A binder at this site on a bacterial translational machinery protein had to meet several kinds of chemistry at once: a strand edge with free backbone donors and acceptors, an aromatic-rich helix on one side, and a more polar, charged helix on the other. All structures and effects described here came from computation, and none from experiment.

Target sequence: MNNYVVWLDSKDAHIFSLKTTGIEKTHLKKSESDHHRTPKSDMHKDKNAEPYYHHLAERLKDADQVLLMGPGLAKTHFKDYLDSHEANTLAKKIIGIETVEKMTENQIMASARKFFKHYDLFNSPI

Starting 65-residue minibinder: SLREEVRRQAEEFVREMRRRGFRAEWFFDGDSLYVFVRNDKLRGGMKVGLDLAERLLAELRRAVQ

Each design was made from, and compared with, the best sequence up to that point, termed the current lead.

According to the model, F36V likely diminished binding. F36, on the binder's second strand, had rested against F115, H118, Y119 and F122 of the target's aromatic helix. The variant could not be placed reliably, presumably because valine was too short to cover the surface reached by the ring.

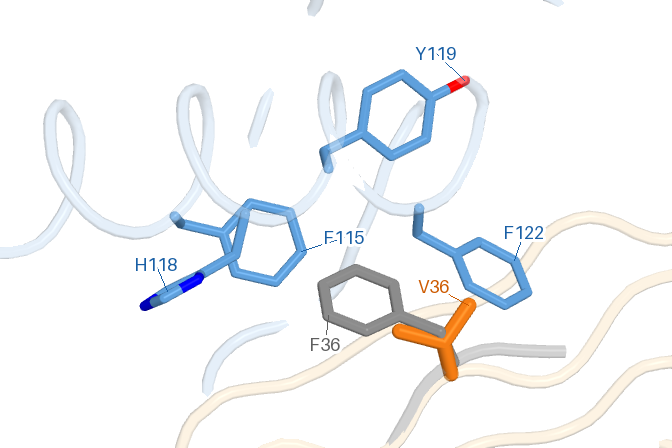
F36V overlaid on the earlier pose, with the old side chain in gray, the new one in orange, and target F115, H118, Y119 and F122 in blue. These views use one predicted model apiece and draw its polar contacts as dashes; the discussion ignores those that don't recur across predictions.

The binder was changed by R23Y, and the predicted result was impaired binding. On the first strand, R23 had lain against target F122 and hydrogen-bonded to its backbone. No dependable complex emerged with tyrosine, whose rigid ring may have been unable to make both interactions.

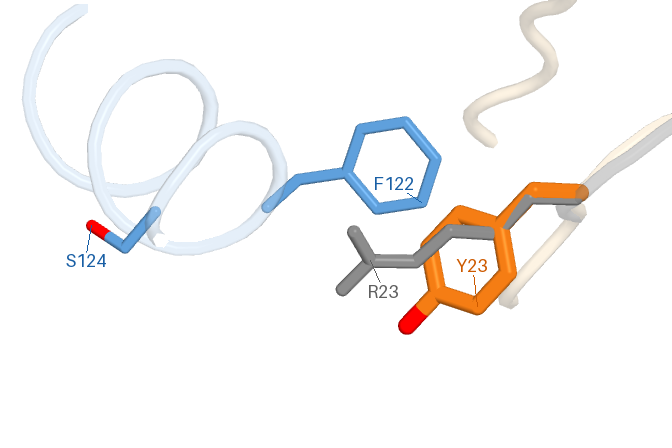
R23Y overlaid on the earlier pose, beside target F122 and S124.

With K47Y, the binder likely ranked below the current lead. K47, on the third strand, had paired through its backbone with target I97 and T99, while its side chain lay against E98 and F115, formed a salt bridge with E98 and hydrogen-bonded to S111. The variant's placement was uncertain, but a bulky, neutral ring probably suited this partly acidic spot less than a flexible cation did.

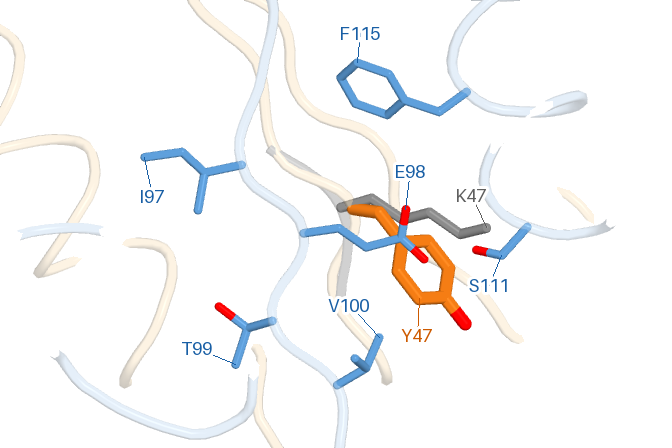
K47Y overlaid on the earlier pose, near target I97, E98, T99, S111 and F115.

The model indicated that V48A likely weakened binding. V48, also on the third strand, had contacted target T99. The variant had no well-defined binding mode; trimming the valine may have removed packing beside the paired strands, or loosened a strand that favored a branched residue.

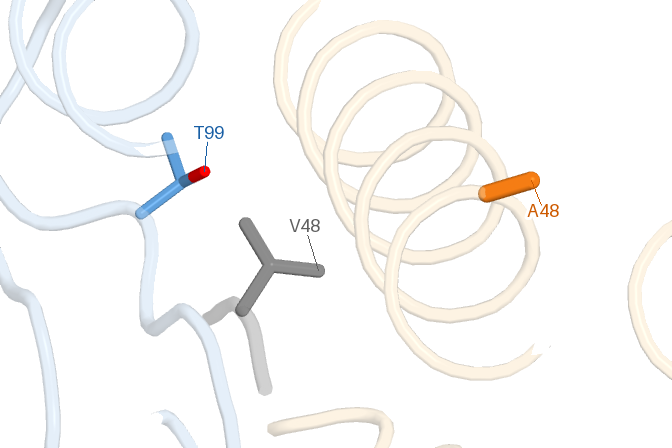
V48A overlaid on the earlier pose, next to target T99.

Introducing R23L impaired predicted binding. Leucine could offer a nonpolar surface to target F122, but its side chain could not replace arginine's hydrogen bond to that residue's backbone. This explanation remained tentative, as the complex was not modelled reliably.

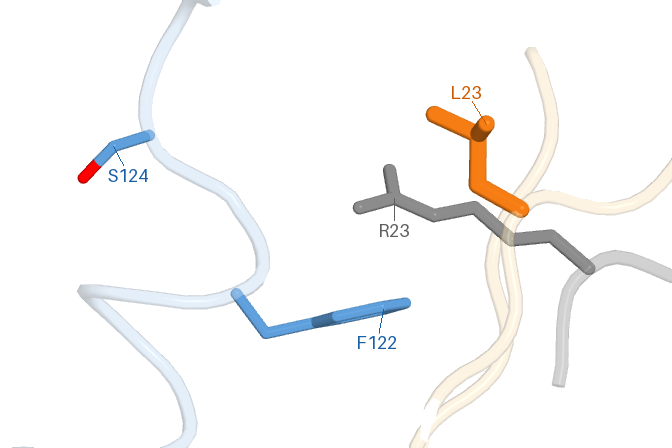
R23L with target F122 and S124.

With G44M, the binder likely ranked above the current lead. G44, on the third strand, had only grazed target I95, whereas methionine lay against G96 and I97. The added nonpolar cover on the target strand apparently outweighed a lost contact between binder L52 and target T99. This design became the current lead.

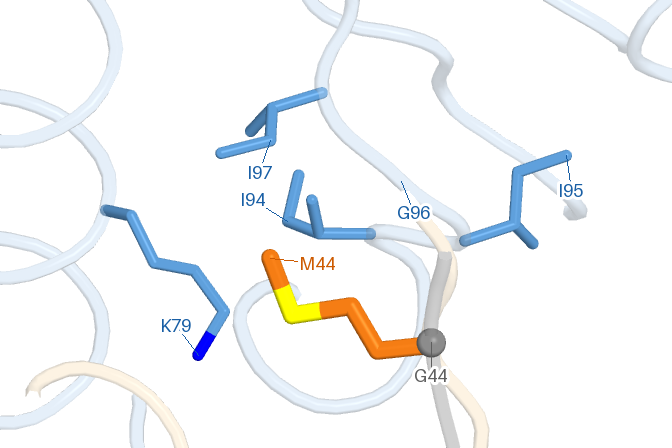
G44M with target K79, I94, I95, G96 and I97.

In the G44M background, the model indicated that F36V likely diminished binding greatly. The substitution again removed the ring that met target F115, H118, Y119 and F122, and again left the binder without a clear placement. Methionine at the strand edge seemingly could not compensate for lost aromatic packing.

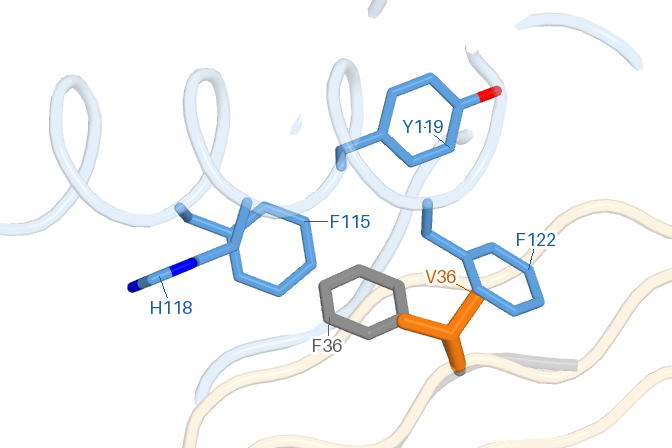
F36V overlaid on the earlier pose, facing target F115, H118, Y119 and F122.

The binder was changed by R23F, with no net effect on predicted binding. In the current lead, R23 had only packed against target F122. Phenylalanine made marginal contact there, but binder R38 gained a hydrogen bond to the F122 backbone, which may have offset the loss. R23 was retained.

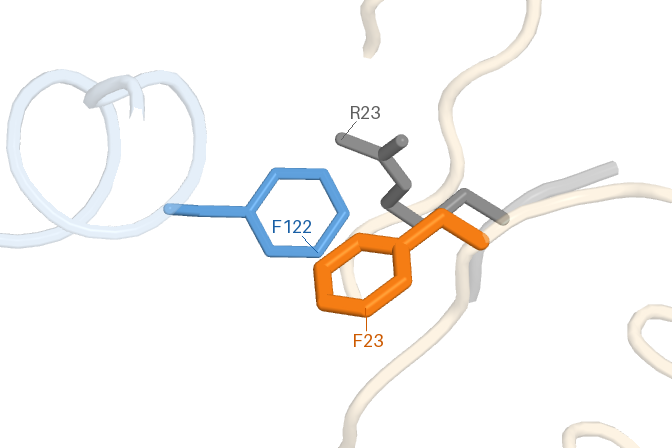
R23F beside target F122.

With R38V, the binder likely fell below the current lead. From the second strand, R38 had leaned on target F122 and hydrogen-bonded to N123. No trustworthy arrangement was obtained for the variant, whose short, nonpolar valine probably could not reach this end of the helix.

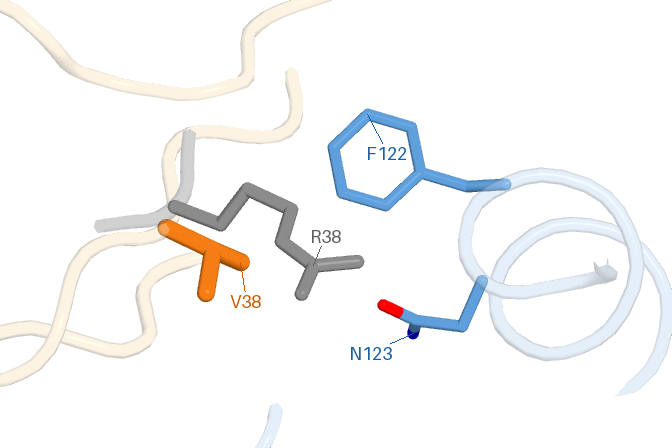
R38V with target F122 and N123.

By the model's account, G45R likely reduced binding severely. G45, on the third strand, had formed backbone hydrogen bonds with target I95 and I97. The variant did not settle into a defined complex, plausibly because there was little room for a long, charged side chain where the strands met.

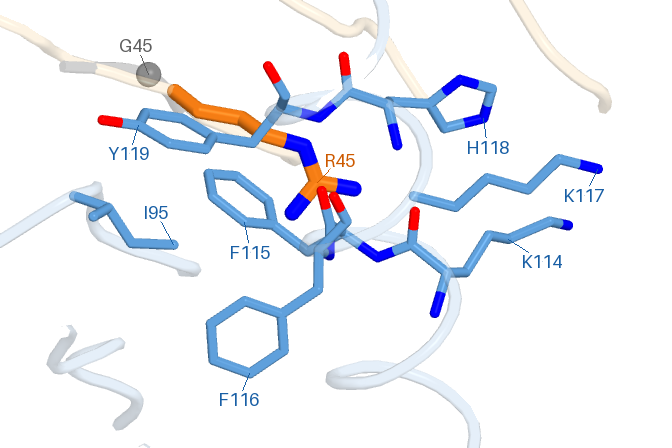
G45R overlaid on the earlier pose, near target I95, K114, F115, H118 and Y119.

When R38L was introduced, impaired binding was predicted. Although larger than valine, leucine likewise gave no reliable complex, and its side chain could not supply arginine's hydrogen bond to target N123. The two results suggested that hydrophobicity beside target F122 was insufficient without reach and a polar tip.

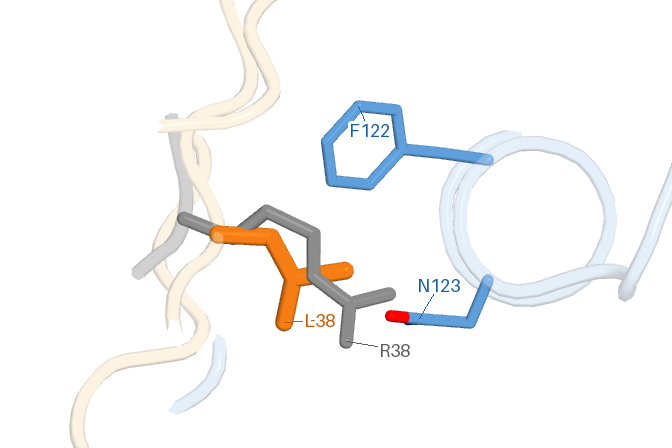
R38L with target F122 and N123.

With A63L, the binder likely ranked far above the current lead. A63, on the binder's second helix, had made no consistent contact, whereas leucine reached T76 and K79 on the target's polar helix. The threonine methyl group and the lysine's hydrocarbon stem probably offered it a nonpolar surface to bury. Binder M44 lost its contact with target I97, and G44M+A63L became the current lead.

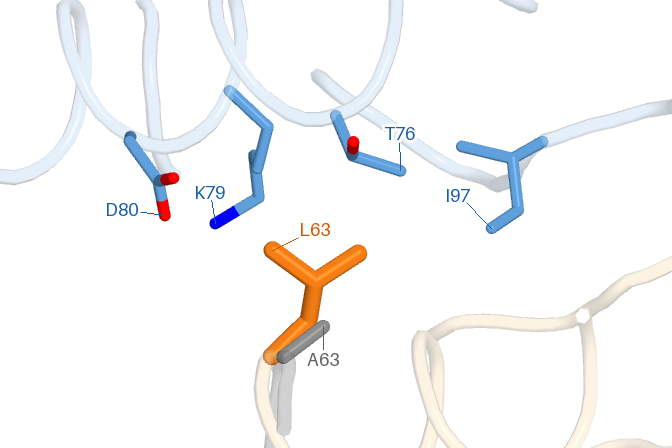
A63L with target T76, K79, D80 and I97.

According to the model, G45M likely diminished binding greatly. Methionine kept glycine's backbone bonds to target I95 and I97 and added packing against F115, H118, Y119 and F122. Binder R43 also gained a hydrogen bond to target N123, and binder M44 and M46 met target I97. However, binder Y34 and F36 lost contact with target F115, as did R23 with F122. As with arginine, the side chain probably intruded on a crowded space, here displacing packing that was worth more than the contacts it added.

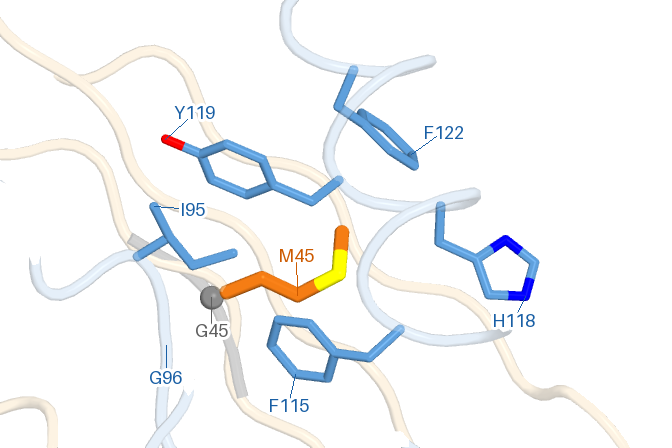
G45M with target I95, G96, F115, H118, Y119 and F122.

The binder was changed by L56A, and the predicted result was enhanced binding. L56, on the second helix, had packed against target I97, while alanine merely brushed T99. Binder L63 now reached I97, and binder E59 gained a salt bridge with target K75 and a hydrogen bond to T99. Removing bulk may have let the helix seat more favorably. The substitution was carried forward in the current lead.

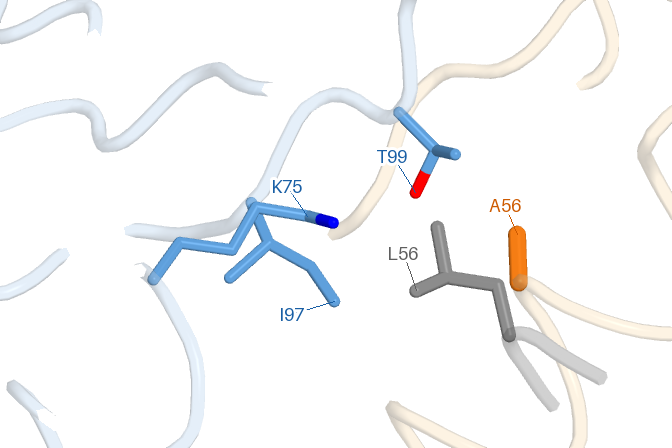
L56A with target K75, I97 and T99.

With K47R, the binder likely ranked alongside the current lead. Arginine preserved the backbone pairing with target I97 and T99, the packing against E98 and F115, and the hydrogen bond to S111. It formed a salt bridge with E98, which lysine lacked in this background, while binder E59 lost its bond to target T99. The two cations appeared interchangeable, and K47 was kept.

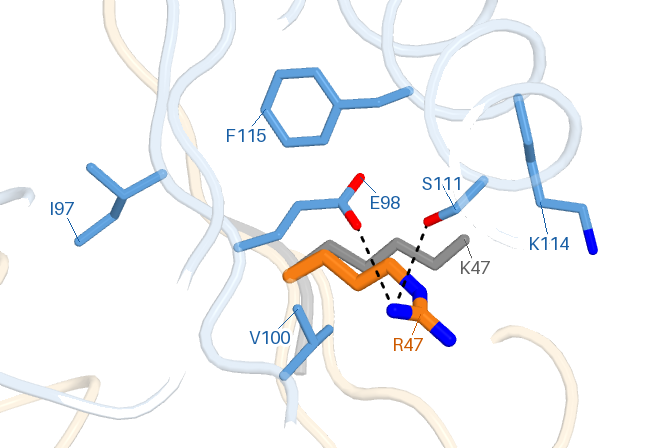
K47R with target I97, E98, V100, S111, K114 and F115.

The model indicated that R23Y, in this background, likely had no effect on binding. Tyrosine kept the packing against target F122 but gave up the bond to its backbone, which binder R38 took over; binder E59 lost its bond to target T99. This compensation, or firmer anchoring elsewhere, may explain why a substitution unfavorable in the starting design was tolerated here. It was not adopted.

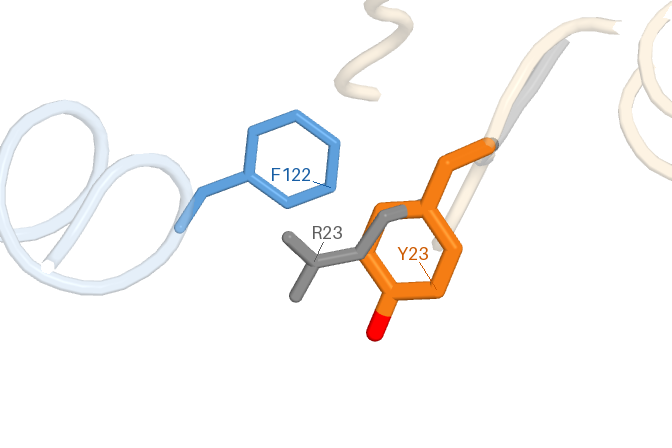
R23Y beside target F122.

The best design overall was G44M+L56A+A63L, which had a confidently modelled interface and was predicted to bind far better than the starting design.

Its sequence: SLREEVRRQAEEFVREMRRRGFRAEWFFDGDSLYVFVRNDKLRMGMKVGLDLAERALAELRRLVQ

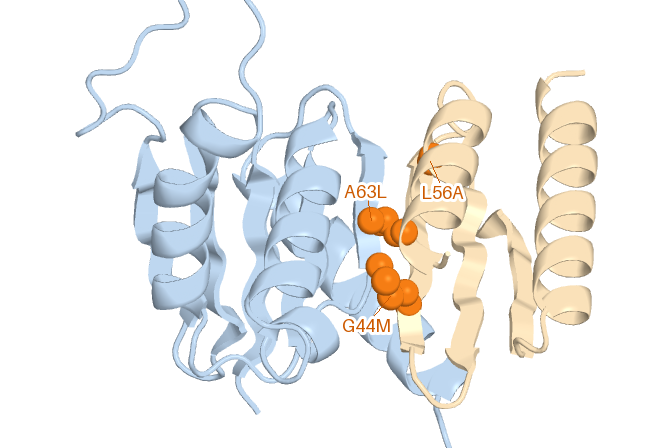
The whole final complex, with the target in pale blue, the binder in pale orange, and side chains that differ from the start as orange spheres.

Taken together, the predictions favored a binder that paired with the target's strand edge and gripped both flanking helices. On the pairing strand, they favored glycine at binder position 45, methionine over glycine at 44, valine over alanine at 48, and lysine or arginine at 47, facing target E98 and S111. Against the aromatic helix, they favored phenylalanine at 36 and the long, hydrogen-bonding arginine at 38. Arginine was also the safest choice at 23, where aromatic rings were tolerated only in improved backgrounds. Against the polar helix, they favored leucine at 63 together with a small residue at 56, a combination in which binder E59 reached target K75. They disfavored long side chains at 45, a short one at 36, tyrosine at 47, and aliphatic replacements for the arginines at 23 and 38.